# Recognition of a helical surface on a Prevotella protein by a minibinder

The target is a conserved domain protein from Prevotella, and the sequence shown may represent a single domain of it.

Target sequence: METKHQKIPADWAFCFLDGCRRKKECIRYQLGCNLPDDMEICKTVAPPVLGKPSCPRFLKAETVQVAYGFSHIFYDVKSRHSAGMRSAIRTYLGGKGTYYRYLHGEQPLMPEQQQWIRQLFAGYGYSGNVEFDRYADLPRLYAADS

Starting minibinder, 65 residues: QSLAEKEANLSPEQKRTMRRWARKLGPKMSMRNHRRLARLFPGHSSSEVAGLYFRFLPQIEAEEQ

Modelled complex:
């Protein structure tokens, strides 16, 4: 399932709890109000959260700029740095398989991932633009990494 | 504030920590290890810690030539 250039994660929990005081600010509730017509089964936030002082599953509805692909970022990188920097990105992104998906734009890079890559380049002394292949504005579906 | 300025403002202990981690892990800084390192630098954002780490790493590599 996708929402305008983004797939909803397979483990995503929607929310249908009309009793929640923050439902209008929560992306889980907003997406729950607009389920795809072909969805028959989905994971959902359980009602007992309404008894808590604050919902542990709350996720603020916000739009973030994601990036797709980084096929050109090494163009001006010195050869002695390239292997190490590519290895660093591969390790950061969780290994060879997931690296391929990010590199070819099959999986979006969240803002924090983009910034980490920019910091990698800046650390090596490359202060120029790190330009990813494409950008899109998508709803944030994961909490920012702490 | 630039990464160079942030590096200059690190304490000697903080610099020693960054260099120790850079020697041990090199370019293969996993997300888990990145988070662990970031916890040792609570006055810096997670992304700043990455930038500082990768500023020390090539210095270490140059020193060992």
């Amino acid at each position: 399932m996708e929402t305008k250039h983004q797939k909803i994660p397979a483990d995503w929990a929607f929310c249908f709890l009309d009793g929640c005081r923050r439902k209008k600010e929560c992306i889980r509730y907003q997406l729950g109000c607009n389920l795809p017509d072909d969805m028959e089964i989905c994971k959902t936030v359980a009602p007992p959260v309404l008894g808590k002082p604050s919902c542990p599953r709350f996720l603020k509805a916000e739009t973030v700029q994601v990036a797709y692909g980084f096929s050109h970022i090494f163009y001006d990188v010195k050869s002695r740095h390239s292997a190490g920097m590519r290895s660093a990105i591969r390790t950061y992104l969780g290994g060879k398989g997931t690296y391929y998906r990010y590199l070819h734009g099959e999986q979006p890079l969240m803002p924090e991932q983009q910034q980490w890559i920019r910091q990698l380049f800046a650390g090596y002394g490359y202060s120029g633009n790190v330009e990813f292949d494409r950008y899109a504005d998508l709803p944030r579906l994961y909490a920012a990494d702490s | 504030q630039s990464l160079a300025e942030k590096e200059a403002n690190l304490s000697p202990e903080q610099k020693r920590t960054m260099r120790r981690w850079a020697r041990k892990l090199g370019p293969k800084m996993s997300m888990r290890n990145h988070r662990r390192l970031a916890r040792l630098f609570p006055g810096h954002s997670s992304s700043e810690v990455a930038g500082l780490y990768f500023r020390f790493l090539p210095q270490i590599e140059a020193e060992e030539q």

The site lies on target helices. It combines aromatic and aliphatic residues (Ala88, Tyr92, Trp116, Leu120, Tyr124), glycines that leave the backbone accessible (Gly84, Gly123) and polar side chains (Thr91, Gln115, Gln119). All structures and binding outcomes described here come from computational prediction, not from measurement.

Each trial changes the binder and is compared with the running best, initially the starting design.

## 1. Arginine 55 to leucine

Changing arginine 55 to leucine is predicted to impair binding severely. The arginine, in the binder's fourth helix, lies against target Gly123, whereas the leucine variant cannot be placed reliably on the target. A long, flexible side chain may cover this flat patch in a way that a shorter, branched one cannot. The starting design remains the running best.

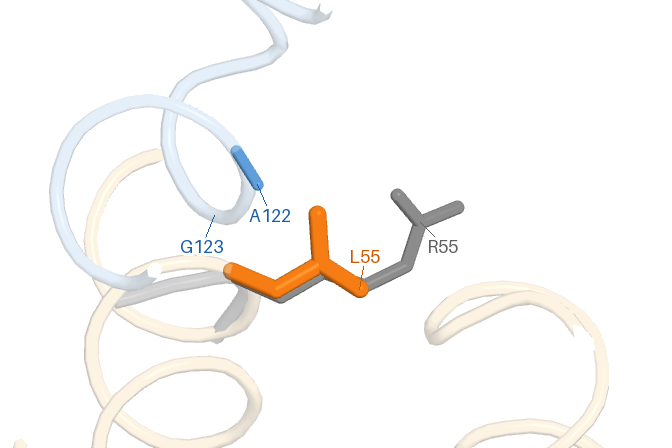
Arginine 55 (gray) to leucine (orange), with the variant overlaid on the earlier design's pose beside target Ala122 and Gly123 (blue). Throughout, dashed lines are the polar contacts of just the one model drawn; the description keeps to bonds found in a majority of the models.

## 2. Leucine 3 to tyrosine and phenylalanine 54 to tyrosine

With leucine 3 and phenylalanine 54 both changed to tyrosine, the design is predicted to bind far worse. Leu3, in the first helix, meets target Ala122, while Phe54, in the fourth, nestles among target Ala88, Trp116, Leu120 and Tyr124. The variant has no dependable binding geometry. Burying a hydroxyl at 54 could be costly, but so could extra bulk at 3, and neither change is kept.

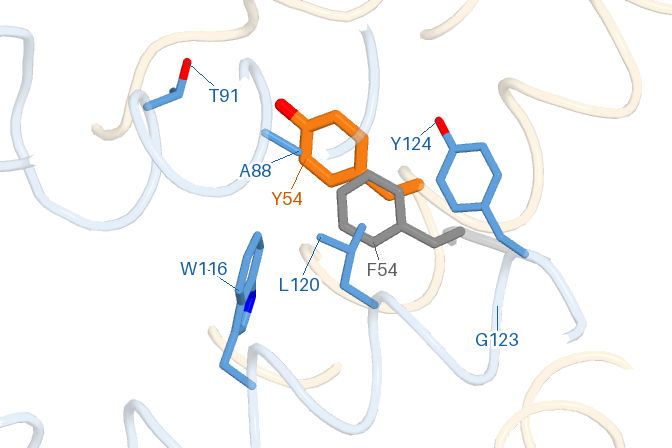
Phenylalanine 54 to tyrosine, among target Ala88, Trp116, Leu120 and Tyr124.

## 3. Proline 27 to histidine

The change of proline 27 to histidine is predicted to improve binding. In this binder loop, proline contacts target Gly84. Histidine keeps that contact, extends to Ala88 and forms a hydrogen bond with Tyr124. The gain could reflect the wider contact, the hydrogen bond or release from proline's backbone constraint. The His27 design becomes the running best.

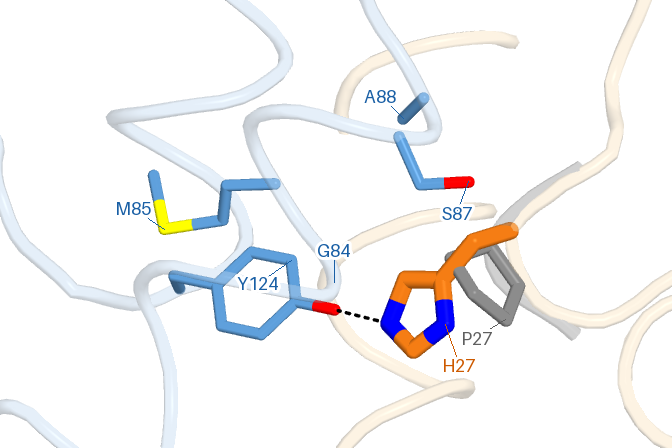
Proline 27 to histidine, near target Gly84, Ala88 and Tyr124.

## 4. Phenylalanine 54 to alanine and leucine 57 to arginine

Together, phenylalanine 54 to alanine and leucine 57 to arginine are predicted to destabilize the complex greatly. Alanine removes the ring that fills the target's hydrophobic patch, and arginine puts a charge one helical turn away, where Leu57 grazes target Tyr124. No credible bound arrangement emerges. Either change could be responsible, and both are dropped.

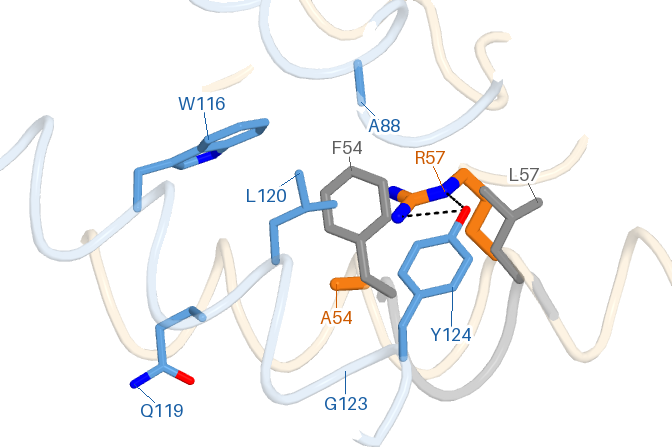
Phenylalanine 54 to alanine and leucine 57 to arginine, with target Ala88, Trp116, Leu120 and Tyr124.

## 5. Arginine 55 to leucine, with His27 present

Arginine 55 to leucine, now made in the His27 design, is again predicted to impair binding severely. Leucine retains only a glancing contact with target Gly123, where arginine rests closely. This supports the idea that reach matters here, although the lost charge may also contribute. Arg55 stays.

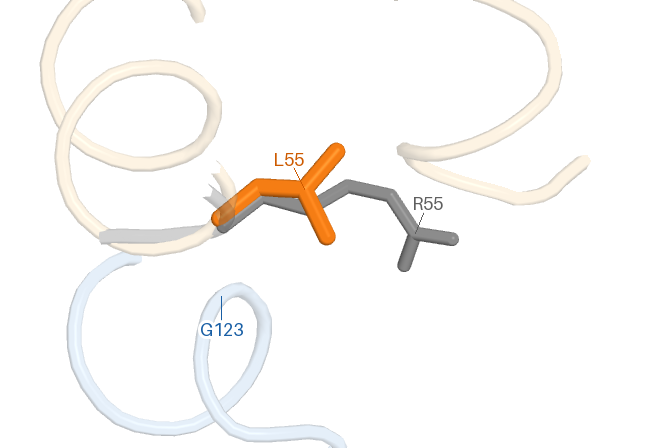
Arginine 55 to leucine, opposite target Gly123.

## 6. Serine 30 to threonine and glycine 51 to alanine

A variant combining serine 30 to threonine with glycine 51 to alanine is predicted to bind far worse. Ser30, in a loop, lightly brushes target Thr91, and Gly51, in the fourth helix, skims Gln119 and Gly123. Each change adds only a methyl group, yet the binder's placement becomes uncertain. Glycine may let the helices approach closely, but its role cannot be separated from that of Ser30. Both original residues are retained.

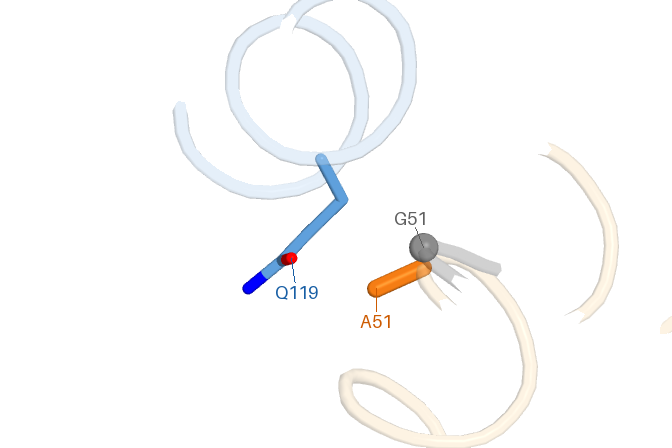
Glycine 51 to alanine, beside target Gln119.

## 7. Leucine 57 to lysine

Changing leucine 57 to lysine is predicted to destabilize the complex greatly. Both side chains make only marginal contact with target Tyr124, so the contacts do not explain the loss. Leucine may support the binder's own fold or shelter neighbouring Phe54 from water, roles that would suit neither lysine nor the arginine of trial 4. Leu57 stays.

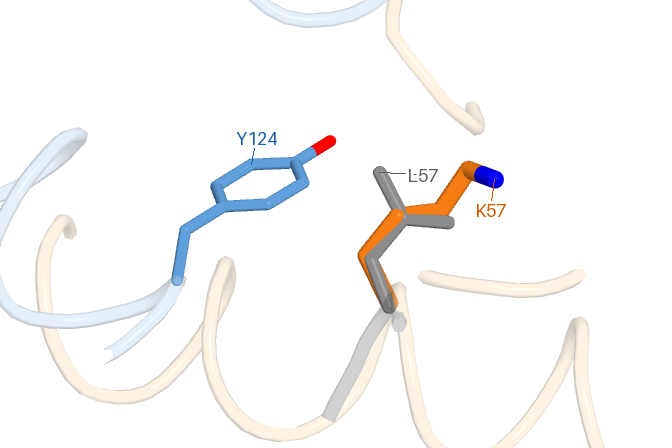
Leucine 57 to lysine, near target Tyr124.

## 8. Phenylalanine 54 to tryptophan

With phenylalanine 54 changed to tryptophan, the design is predicted to bind worse. The larger ring still meets target Ala88, Trp116 and Leu120 but loses Tyr124. Elsewhere, binder His34 gains a hydrogen bond to target Trp116, and binder Ser47 gains hydrogen bonding to Gln119. Meanwhile, binder Leu3 and Arg55 lose their contacts with target Ala122 and Gly123, and Arg35 loses its salt bridge to Asp145.

Such scattered effects suggest that the indole shifts the whole binder, at a cost the new hydrogen bonds do not repay. Phe54 stays.

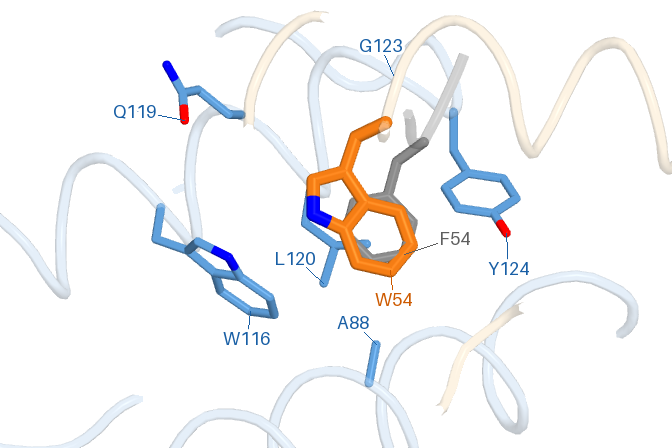
Phenylalanine 54 to tryptophan, among target Ala88, Trp116, Leu120 and Tyr124.

## 9. Arginine 35 to glutamine

Arginine 35 to glutamine is predicted to leave binding essentially unchanged. The arginine, in the third helix, forms a salt bridge with target Asp145, while glutamine finds no lasting partner. The ion pair seems to contribute little, as is common when water competes for both charges. The running best keeps Arg35.

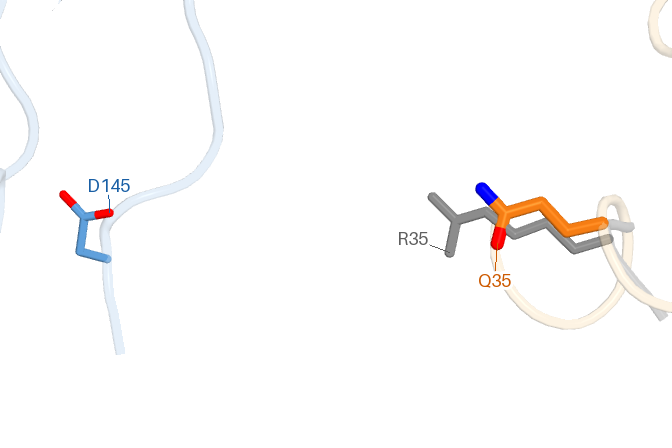
Arginine 35 to glutamine, with target Asp145.

## 10. Glutamate 48 to aspartate and proline 58 to alanine

The pairing of glutamate 48 to aspartate with proline 58 to alanine is predicted to stabilize the complex. Both lie in the fourth helix. Asp48 forms a hydrogen bond with target Gln119, which glutamate only brushes. Ala58 preserves proline's contact with target Tyr124, and binder Glu61 now lies against that tyrosine and hydrogen-bonds to it.

Proline interrupts helical hydrogen bonding, so its removal may help position Glu61, though this trial alone cannot divide the credit. Both changes join His27 in the new running best.

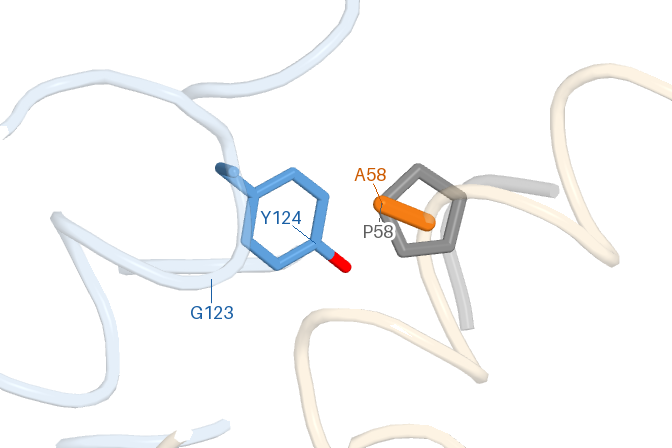
Proline 58 to alanine, beside target Gly123 and Tyr124.

## 11. Methionine 29 to tyrosine and methionine 31 to asparagine

Changing methionine 29 to tyrosine and methionine 31 to asparagine gives a design predicted to bind about as well. Loop position 29 stays at the fringe of target Thr91, Tyr92 and Trp116. In the third helix, Asn31 rests against Tyr92 as methionine does. These positions appear tolerant of quite different chemistry, and neither change is adopted.

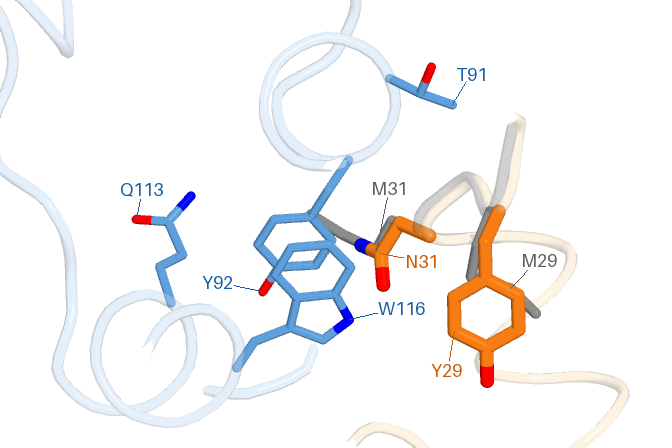
Methionine 29 to tyrosine and methionine 31 to asparagine, near target Thr91, Tyr92 and Trp116.

## 12. Aspartate 48 to glutamate

Returning aspartate 48 to glutamate is predicted neither to improve nor to impair binding. The hydrogen bond to target Gln119 gives way to a faint contact at no evident cost. Because this variant retains Ala58, it points to proline 58 to alanine as the main source of the gain in trial 10. The running best keeps Asp48.

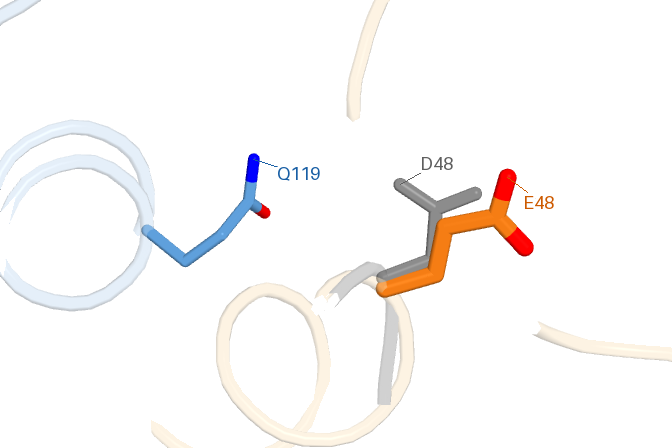
Aspartate 48 to glutamate, beside target Gln119.

## 13. Tryptophan 21 to phenylalanine

Tryptophan 21 to phenylalanine is predicted to leave the complex about as stable. Neither ring, in the binder's second helix, engages the target consistently, and the smaller one presumably fulfils any structural role. Trp21 stays.

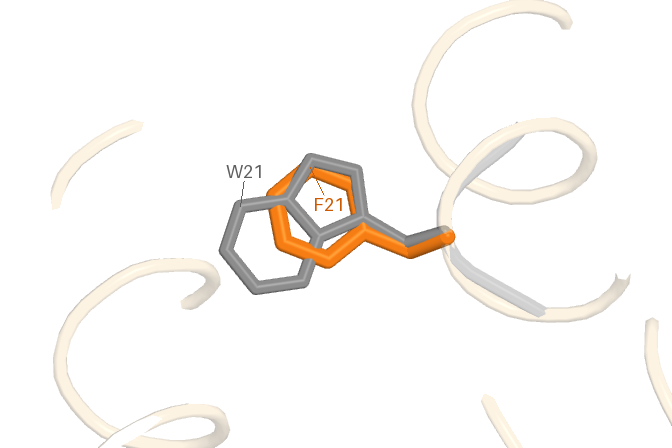
Tryptophan 21 to phenylalanine, with no target residue near enough to show.

## 14. Serine 47 to tyrosine and aspartate 48 to threonine

With serine 47 changed to tyrosine and aspartate 48 to threonine, the design is predicted to bind much as before. The Ser47 backbone and Asp48 both hydrogen-bond to target Gln119. In the variant those bonds are absent, Thr48 scarcely reaches Gln119, and Tyr47 lies across target Glu112, Gln115 and Gln119. New surface contact may offset the lost bonds, or neither may matter much. The running best is unchanged.

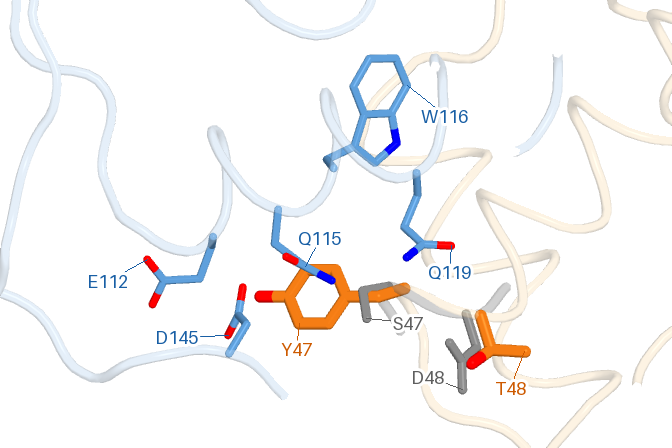
Serine 47 to tyrosine and aspartate 48 to threonine, near target Glu112, Gln115 and Gln119.

## 15. Phenylalanine 54 to tyrosine and glutamate 61 to serine

Phenylalanine 54 to tyrosine, combined with glutamate 61 to serine, is predicted to impair binding. Tyr54 keeps the contacts with target Ala88, Trp116, Leu120 and Tyr124, but the short Ser61 loses both the hydrogen bond and the close contact with Tyr124. The penalty could arise there, from a hydroxyl in nonpolar surroundings at 54, or from both. Neither change is kept.

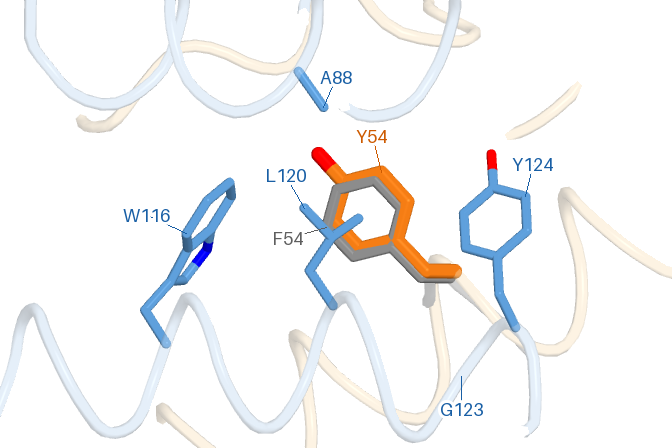
Phenylalanine 54 to tyrosine, with target Ala88, Trp116, Leu120 and Tyr124.

## 16. Histidine 27 to valine

Changing histidine 27 to valine is predicted to make little difference to binding. Valine still contacts target Gly84 and Ala88 but cannot make histidine's hydrogen bond to Tyr124. The gain in trial 3 therefore probably owes more to reaching Ala88, or to removing proline, than to that bond. His27 stays.

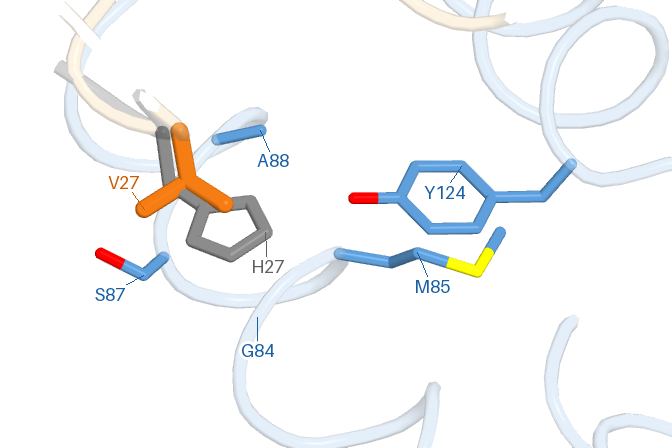
Histidine 27 to valine, near target Gly84, Ala88 and Tyr124.

## 17. Glutamine 65 to lysine

Glutamine 65 to lysine is predicted neither to stabilize nor to destabilize the complex. The binder's terminal glutamine has no persistent target contact, while lysine brings a positive charge near target Arg80. A mobile, solvated chain end can probably accommodate the repulsion. The change is not adopted.

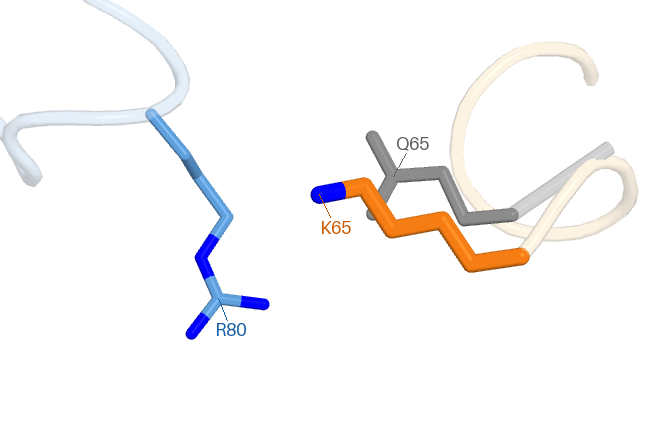
Glutamine 65 to lysine, near target Arg80.

## What the target asks of a binder

The overall best is the design from trial 10, carrying proline 27 to histidine, glutamate 48 to aspartate and proline 58 to alanine. It is predicted to bind far better than the starting design, and its interface is modelled with confidence.

Final sequence: QSLAEKEANLSPEQKRTMRRWARKLGHKMSMRNHRRLARLFPGHSSSDVAGLYFRFLAQIEAEEQ

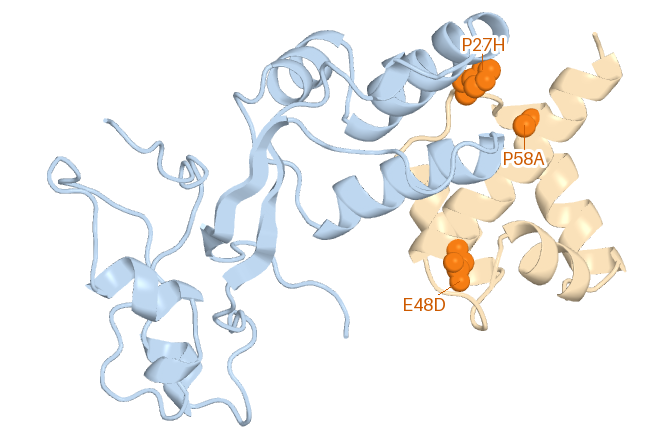
The final complex, with the target pale blue, the binder pale orange and side chains that differ from the start as orange spheres.

The predictions favor an interface carried by the binder's fourth helix. At its centre, phenylalanine at 54 fits among target Ala88, Trp116, Leu120 and Tyr124 better than the larger tryptophan. Around it, they favor arginine at 55 against target Gly123, a nonpolar leucine at 57, and alanine over proline at 58, with Glu61 reaching target Tyr124. In the loop, position 27 is served by a side chain that meets both Gly84 and Ala88 on the target, whether histidine or valine.

The changes to avoid are tryptophan at 54, leucine at 55 and lysine at 57. Tyrosine or alanine at 54, tyrosine at 3, threonine at 30, alanine at 51, arginine at 57 and serine at 61 are suspect, although each appears only in a paired change. Binder positions 21, 29, 31, 35, 47, 48 and 65 tolerate the substitutions tried. Overall, the predictions favor a close fit around the target's hydrophobic patch over peripheral hydrogen bonds and salt bridges.